# Designing an antibody Fv against Curtobacterium Lsr2

Target, an Lsr2 family protein from Curtobacterium (possibly one domain of it): MAQKVTVQLVDDLDDSPIAPGEGRTVEFAFDGSSYEIDLTDDNVDKFREAISDYVAAARKVSGRRSGGAAPKSAPKRGNSEELAKIREWAKENGYEVSTRGRISTQVQEAYAAAH

Starting Fv: VH: QVQLQQSDAELVKPGASVKISCKASGYIFTLYTMHWVKQKPEQGLEWIGYIMPYDDRTKYNEKFKGKATLTADKSSSTAYMQLNSLTSEDSAVYFCKMGSKHYWGQGTTLTVSS VL: DIVMTQSQKFMSTSLGNRVSVTCKASQNVKNYLAWFQQKPGQSPKTLIYSASTRFSGVPDRFTGSGSGTDFTLTINNVQSEDLAEYFCQQDNKRPVTFGGGTKLEIK

Backbone model:
């Protein structure tokens, strides 16, 4: 007797079926633990909106890579230059930024949205 | 001080298309869905759909599939709704609305008249 | 589609009174319920979201209560500026749906 196994993705919060091409696995970390959750598109949107105030207020850590070893890369003048562009743009657009250290997630996303 | 500023009222002929804009300010545009709502005189509010500016994902009320097309421009923090093949049934006030934070635009009146 | 029913289409009251506007969902919408106020010729204005959370700048005489399928907007100490139409909205499941509205008249 032949068997076919079909995988039906379901939303981890409410068991709703996730149609092919919809939804996704969201990865996040909280208090030192990493999590994955399968969500419908609607529940991804609800999750994003539920954490939006925290994301807006938080400092984004590097933004380069989480987890793996960084790939060996050519020297990157562009990264320092890109941060300088973001700081200059933020000053021109009324955001408070330090001359060194971390640029807030709010400023980084506002810069990305404008470019 | 979140603000959603919509484009001016439109007077158009049947069969034309129109593109209504909604410029967002005072928040991170890519963190919230942008919704569109139709209101005709003496009728209730109807949800048209949303766009998630982060990845341009859209969802439409089945009633408006083929009628409305939602887009967003991250660089200008502006959402757009294009309405095609206009008829008198499309004459209404159209609102943009920020998803879960529920800020409303001021509305754009569309009049379709021959 | 989740049907949102506001059985009171018209309500009339006097200044200083307390009124309650009801909204029933045909399915569980958890707390994904908002209340809007709309005055003639104006855009809707958010009063309550997440069933009971007051929107920024909304007077505390507006309160929202309920969960699941039965929701109430209560207006205490009604003021003349409360002459408006009130709508509920659910966004637990798509399509997003609105109640038919309740018009409040002030005598």
């Amino acid at each position: 007797m032949a068997q076919k196994v079909t995988v039906q993705l379901v939303d981890d919060l409410d068991d709703s079926p996730i149609a092919p091409g919809e939804g996704r696995t969201v990865e996040f970390a909280f208090d030192g633990s990493s999590y994955e959750i399968d969500l419908t598109d609607d529940n991804v949107d609800k999750f994003r909106e539920a954490i939006s105030d925290y994301v807006a207020a938080a400092r984004k850590v590097s933004g380069r890579r989480s987890g793996g070893a960084a790939p060996k890369s050519a020297p990157k003048r562009g990264n320092s230059e890109e941060l300088a562009k973001i700081r200059e743009w933020a000053k021109e657009n009324g955001y408070e930024v330090s001359t060194r250290g971390r640029i807030s997630t709010q400023v980084q996303e506002a810069y990305a949205a404008a470019h | 001080q979140v603000q959603l500023q919509q484009s001016d009222a439109e007077l158009v002929k049947p069969g034309a298309s129109v593109k209504i804009s909604c410029k967002a300010s005072g928040y991170i545009f890519t963190l919230y869905t942008m919704h569109w709502v139709k209101q005709k005189p003496e009728q209730g509010l109807e949800w048209i759909g949303y766009i998630m500016p982060y990845d341009d994902r859209t969802k439409y009320n089945e009633k408006f599939k083929g009628k409305a097309t939602l887009t967003a421009d991250k660089s200008s923090s502006t959402a757009y709704m294009q309405l095609n093949s206009l008829t008198s049934e499309d004459s209404a006030v159209y609102f943009c609305k920020m998803g879960s934070k529920h800020y409303w635009g001021q509305g754009t009146t569309l009049t379709v008249s021959s | 589609d989740i049907v949102m029913t506001q059985s009171q289409k018209f309500m009339s009251t006097s200044l200083g009174n307390r009124v309650s506007v009801t909204c029933k969902a045909s399915q569980n919408v958890k707390n994904y319920l908002a209340w809007f106020q709309q005055k003639p010729g104006q855009s809707p204005k958010t009063l309550i979201y997440s069933a009971s959370t007051r929107f920024s700048g909304v007077p505390d005489r507006f309160t929202g209560s309920g969960s699941g399928t039965d929701f109430t907007l209560t207006i205490n100490n009604v003021q003349s500026e409360d002459l408006a139409e009130y709508f509920c909205q659910q966004d637990n499941k798509r399509p997003v749906t609105f109640g038919g509205g309740t018009k409040l008249e002030i005598k």

The site is a largely acidic, helical stretch of the target, from D41 to A56. D41, D42, D45, E49 and D53 supply negative charge, K46 and R48 are basic, and S52, V55 and A56 form an uncharged patch at one end. The starting Fv meets it mainly through the heavy-chain CDRs.

Antibody residues are marked HC (heavy chain) or LC (light chain) and numbered sequentially along each chain; unmarked residues belong to the target. Every structure and outcome here is computed, and none rests on a binding measurement. Each variant is made from, and compared with, the best design so far.

## 1. HC R57S + LC D91S

HC R57S + LC D91S comes out behind the starting design in the prediction. HC R57, in CDR-H2, lies against D41 and forms a salt bridge with D45, though it is also near the like charges of R24 and R48. LC D91, in CDR-L3, only grazes K46. Serine is probably too short to replace the arginine, but the variant cannot be placed reliably and either change could be responsible.

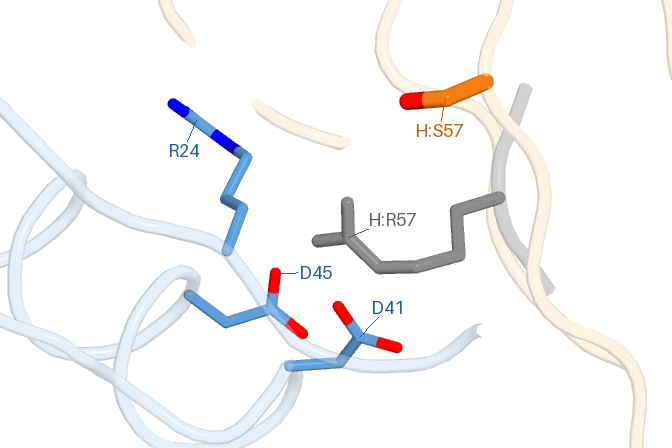
HC R57S beside target R24, D41 and D45, with the old side chain gray, the new one orange and target residues blue. The close-ups each come from a single predicted structure, whose polar contacts are dashed; the text counts only contacts that most of the models share.

## 2. HC Y32N

With HC Y32N, the modelled interface improves. The CDR-H1 tyrosine rests on E49 and S52 and hydrogen-bonds to S52 and D53. Asparagine keeps the E49 contact and the S52 bond. Nearby, HC I28 reaches V55, while HC L31 gains contact with R48 and a backbone hydrogen bond to E49. The smaller residue may let the loop settle closer, outweighing the lost bond to D53 and another from HC S100 to E49. This becomes the best design so far.

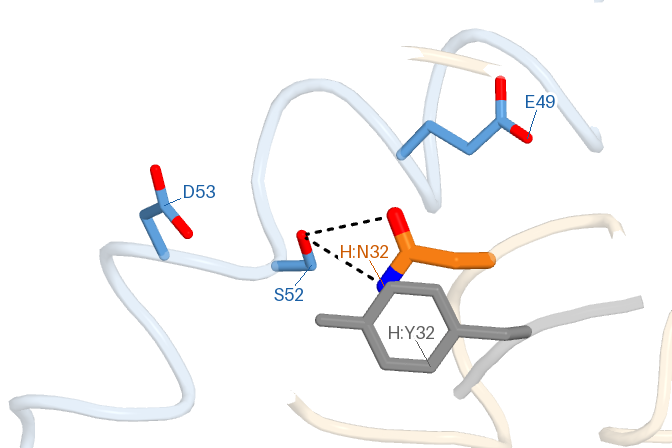
HC Y32N with target E49, S52 and D53.

## 3. HC L31I + LC D91S

HC L31I + LC D91S ranks far lower. In the best design so far, HC L31 nestles against R48, S52 and V55, and LC D91 makes a backbone-mediated hydrogen bond to K46. Isoleucine branches closer to the backbone and might fit poorly, but the variant's placement is uncertain and the changes cannot be separated.

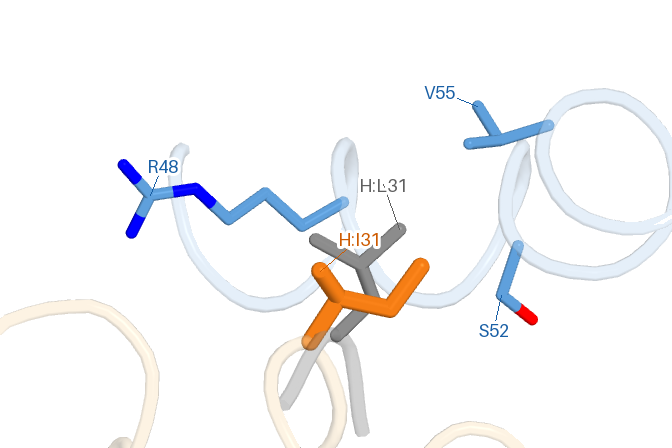
HC L31I with target R48, S52 and V55.

## 4. HC Y54D

HC Y54D is predicted to be deleterious. The CDR-H2 tyrosine lies against R48, and aspartate replaces that contact with a salt bridge. However, neighbouring HC D55 loses its own bridge to R48, and the backbone bond between HC L31 and E49 disappears. The variant seems to give up a useful ring merely to move an existing charge pair.

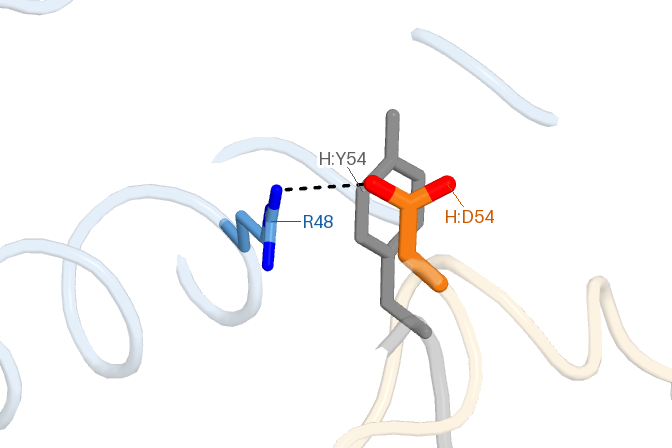
HC Y54D with target R48.

## 5. LC Y32Q

LC Y32Q is predicted to be neutral. The CDR-L1 tyrosine rests against K46, whereas glutamine hardly reaches it, so this ring appears to contribute little. The change is not kept here.

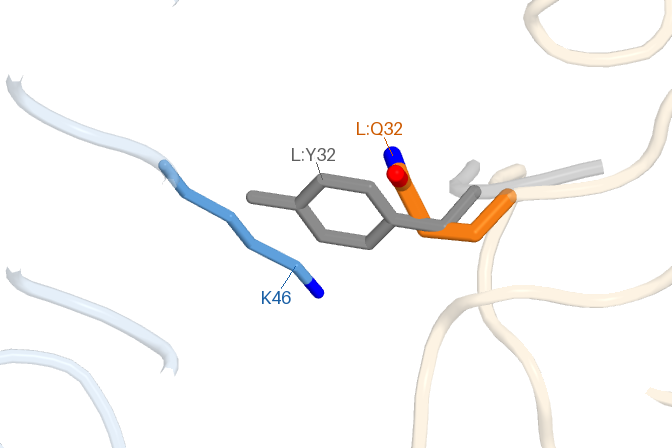
LC Y32Q with target K46.

## 6. HC N32K

With HC N32K, the modelled interaction gets much weaker. The asparagine touches E49 and hydrogen-bonds to S52, and with lysine there is no dependable model of the complex. A positive charge looks attractive beside E49, but a long, flexible side chain may be unable to reproduce the close fit of the amide.

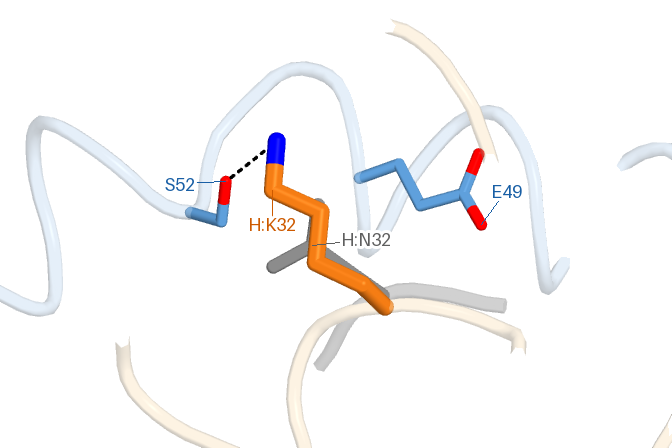
HC N32K with target E49 and S52.

## 7. HC R57Y

HC R57Y leaves the ranking about level. Tyrosine keeps the contact with D41, giving up both the salt bridge to D45 and the like-charge approach to R48. LC R94 meanwhile gains a salt bridge to D42. These effects may cancel, suggesting that a large uncharged residue can serve here. Arginine stays.

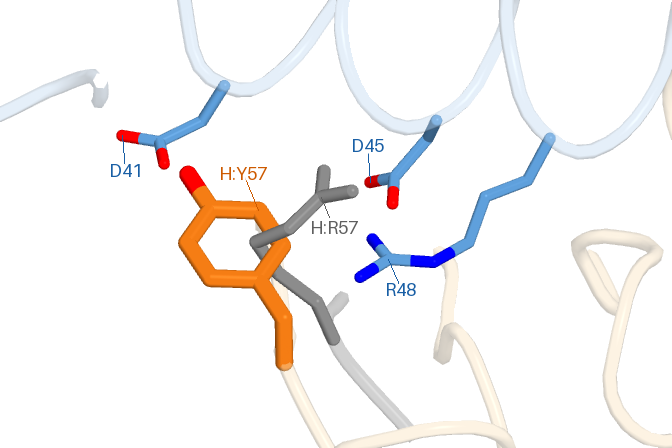
HC R57Y with target D41, D45 and R48.

## 8. HC Y50F + HC M52K

HC Y50F + HC M52K comes out far behind in the prediction. In CDR-H2, HC Y50 hydrogen-bonds to D42 and D45, and HC M52 lies against D45 and R48. Phenylalanine lacks the hydroxyl for those bonds, and lysine could bring positive charge close to R48. Either might be costly, but the variant has no trustworthy placement to decide between them.

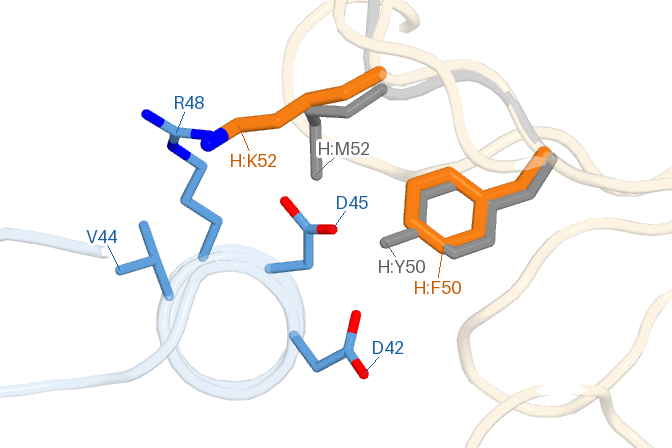
HC M52K and HC Y50F with target D42, V44, D45 and R48, the variant laid onto the earlier design's pose.

## 9. HC M52H + HC S100Y

The modelled interface deteriorates with HC M52H + HC S100Y. Rings replace both the flexible methionine beside D45 and R48 and the small CDR-H3 serine touching E49. Crowding is plausible, although the new contacts cannot be established and neither change is tested alone.

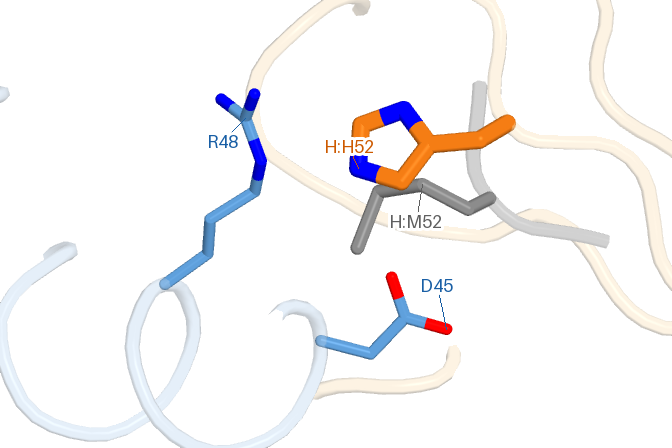
HC M52H with target D45 and R48.

## 10. HC T33V + HC M52V

HC T33V + HC M52V ranks lower. HC T33, in CDR-H1, touches D45 and hydrogen-bonds to E49. Valine has a similar shape without the hydroxyl, and at HC 52 it has less reach than methionine. Nonpolar branches may suit these carboxylates poorly, though the variant's position on the target is unresolved.

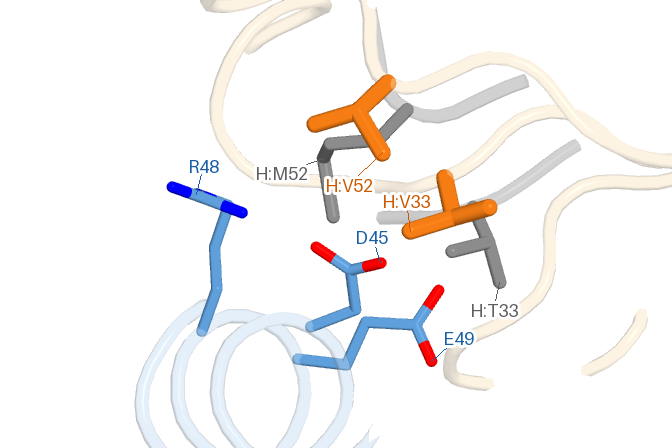
HC T33V and HC M52V with target D45, R48 and E49.

## 11. HC T33R + HC D55Y

HC T33R + HC D55Y comes out far ahead in the prediction. HC R33 keeps the backbone hydrogen bond to E49, adds a salt bridge to it and extends to K46. HC Y55, in CDR-H2, trades the aspartate's salt bridge with R48 for a hydrogen bond, and spreads its ring against R24, V44 and R48. HC K59 also switches its salt bridging from D42 to E22 and D41.

Better charge matching and broader contact probably both help, but their shares are unknown. Both changes are carried forward.

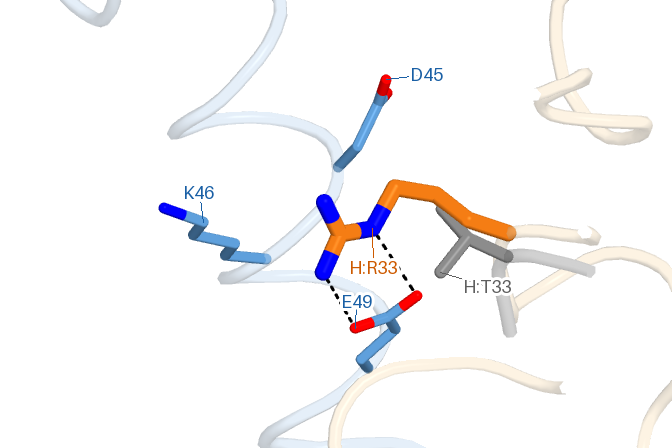
HC T33R with target D45, K46 and E49.

## 12. HC S100M

HC S100M makes no clear difference to the prediction. In the new best design so far, the serine hydrogen-bonds to E49 through both backbone and side chain. Methionine keeps the backbone bond and leans against E49 instead, apparently an even exchange. Serine is retained.

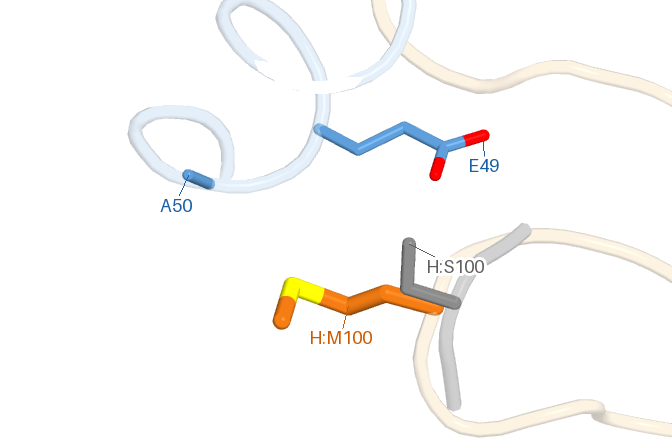
HC S100M with target E49 and A50, the old binder laid onto the new pose.

## 13. HC I28L + HC Y54R

With HC I28L + HC Y54R, the modelled interaction gets weaker. Leucine preserves the CDR-H1 contacts with V55 and A56. HC R54 still touches R48 but sets like charges together, and HC L31 and HC M52 both lose contact with R48. Repulsion is the likelier cause, although it is not isolated.

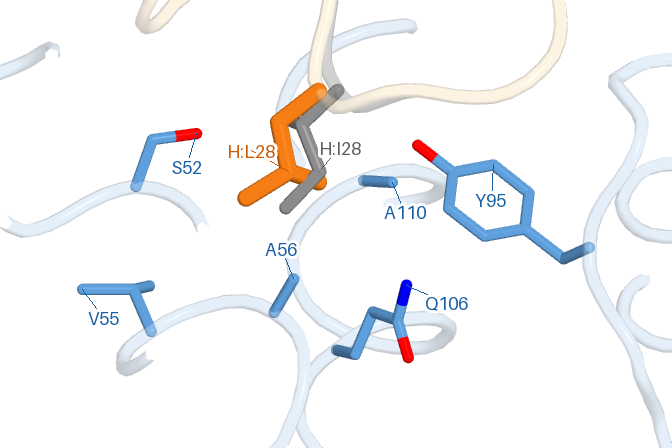
HC I28L with target residues including S52, V55 and A56, the old binder laid onto the new pose.

## 14. HC Y54F + LC K30Y

HC Y54F + LC K30Y is predicted to be deleterious. Phenylalanine keeps a ring against R48. In CDR-L1, LC K30 forms a salt bridge to the target's loop residue D14, which tyrosine only brushes. The lost charge pair may explain the result, but a role for the hydroxyl of HC Y54 cannot be excluded.

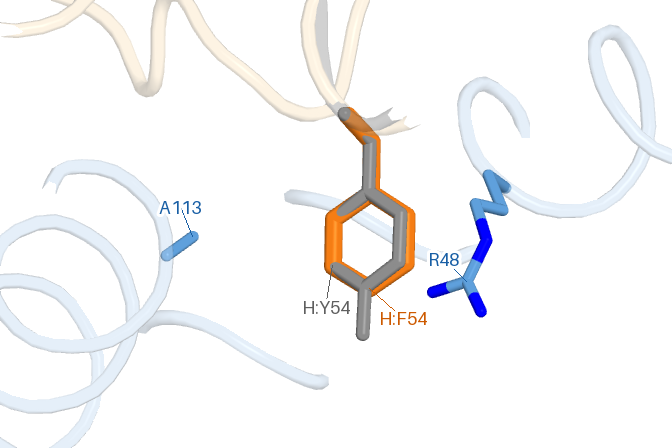
HC Y54F with target R48 and A113, the old binder laid onto the new pose.

## 15. HC M52N + LC Y32Q

HC M52N + LC Y32Q ranks higher. Asparagine gives up methionine's contact with R48 but hydrogen-bonds to D45, and the backbone of HC T30 gains a bond to R48. Some nearby contacts lapse, including HC Y55 with V44. LC Q32 again scarcely meets K46. Since LC Y32Q alone is neutral in an earlier background, the gain probably comes from giving D45 a compact polar partner. Both changes are carried forward.

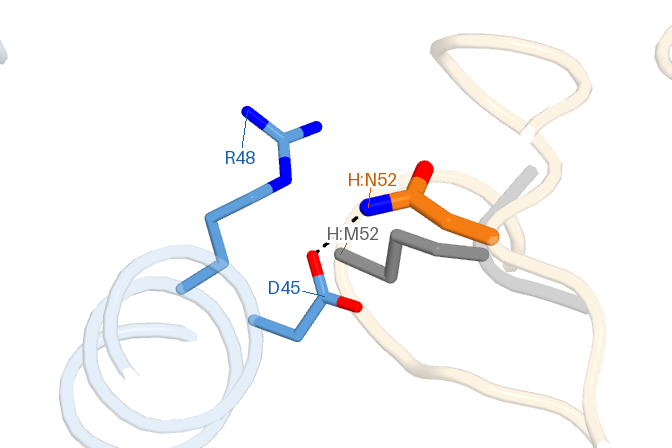
HC M52N with target D45 and R48, the old binder laid onto the new pose.

## 16. HC Y27F + HC R57G

The modelled interface deteriorates sharply with HC Y27F + HC R57G. Neither ring at HC 27, in CDR-H1, makes lasting contact with the target. HC R57 now forms salt bridges to D41 and D45, and glycine loses them. HC Y50 also loses its bond to D45, HC N52 its close fit against D45, and HC Y55 its contact with R24. Removing the side chain probably unsettles CDR-H2, though an indirect effect of HC Y27F remains possible.

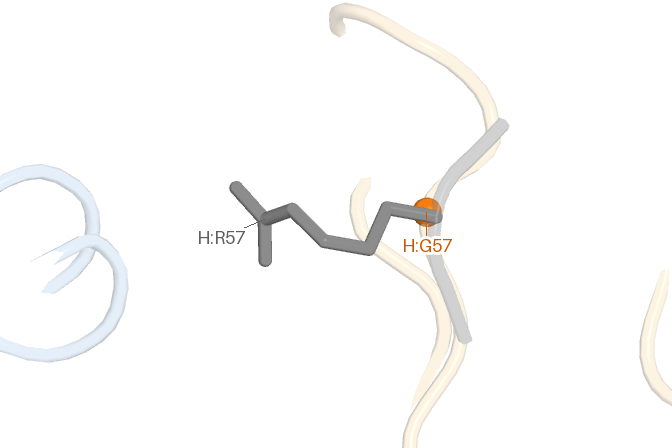
HC R57G, with no target residue close enough to draw and the old binder laid onto the new pose.

## 17. HC L31Y

HC L31Y comes out behind in the prediction. Tyrosine keeps leucine's contacts with R48, S52 and V55 and the backbone bond to E49. It also reaches I51, while HC Y55 regains V44. The contacts do not explain the decline, and touching more residues evidently need not improve a design.

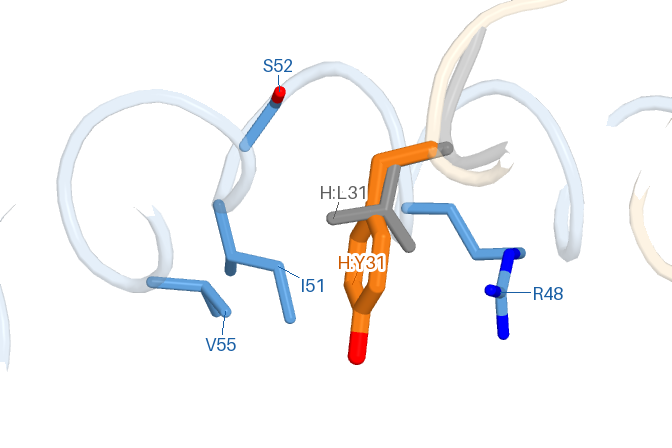
HC L31Y with target R48, I51, S52 and V55.

## 18. HC L31H + HC N32D

HC L31H + HC N32D ranks much lower. Histidine puts a polar ring where leucine meets V55, and aspartate puts negative charge where asparagine touches E49. Both look like chemical mismatches, but without a reliable model of the complex neither can be singled out.

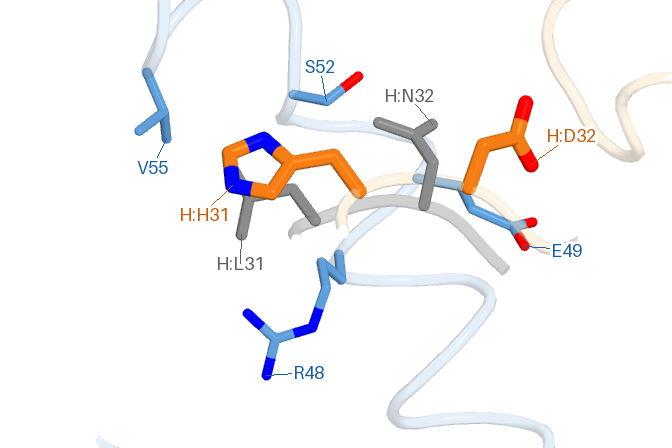
HC L31H and HC N32D with target R48, E49, S52 and V55.

## The final design and what the target favors

Variant 15 is the best overall, carrying HC Y32N + HC T33R + HC M52N + HC D55Y + LC Y32Q. It ranks far higher than the start, and its interface is predicted with confidence.

Final Fv: VH: QVQLQQSDAELVKPGASVKISCKASGYIFTLNRMHWVKQKPEQGLEWIGYINPYYDRTKYNEKFKGKATLTADKSSSTAYMQLNSLTSEDSAVYFCKMGSKHYWGQGTTLTVSS VL: DIVMTQSQKFMSTSLGNRVSVTCKASQNVKNQLAWFQQKPGQSPKTLIYSASTRFSGVPDRFTGSGSGTDFTLTINNVQSEDLAEYFCQQDNKRPVTFGGGTKLEIK

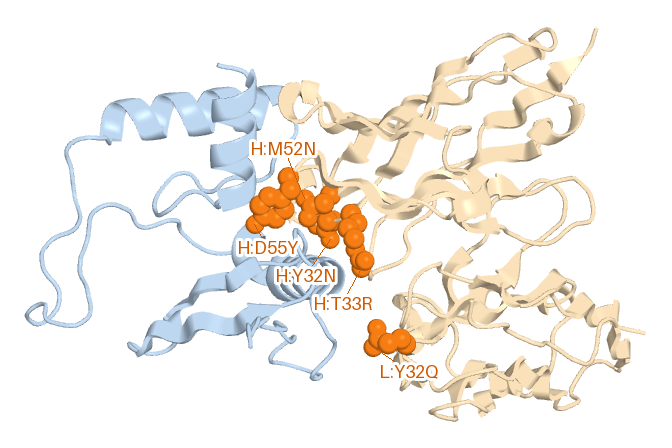
The final complex, with the target pale blue, the binder pale orange and side chains that differ from the start as orange spheres.

The predictions favor basic residues and hydrogen-bond donors along the target's acidic face. HC R33 pairs with E49, HC Y50 and HC N52 bond to D45, HC R57 bridges to D41 and D45, and HC K59 to E22 and D41. HC K101 and LC R94 pair with D53 and D42, although neither is varied here.

Around R48, the predictions favor aromatic rings, with tyrosines at HC 54 and HC 55. Toward S52, V55 and A56, they favor aliphatic residues at HC 28 and HC 31, particularly leucine at the latter, and a small neutral amide at HC 32. There is some latitude for methionine at HC 100, glutamine at LC 32 and, in an earlier background, tyrosine at HC 57.

Single changes argue against lysine at HC 32, aspartate at HC 54 and tyrosine at HC 31. Paired changes argue more tentatively against very small residues at HC 57, positive charge beside R48, negative charge beside E49 and removing the donors that serve the target's carboxylates. In these predictions, a complementary charge is no guarantee of a gain, and the fit of the side chain appears to matter as well.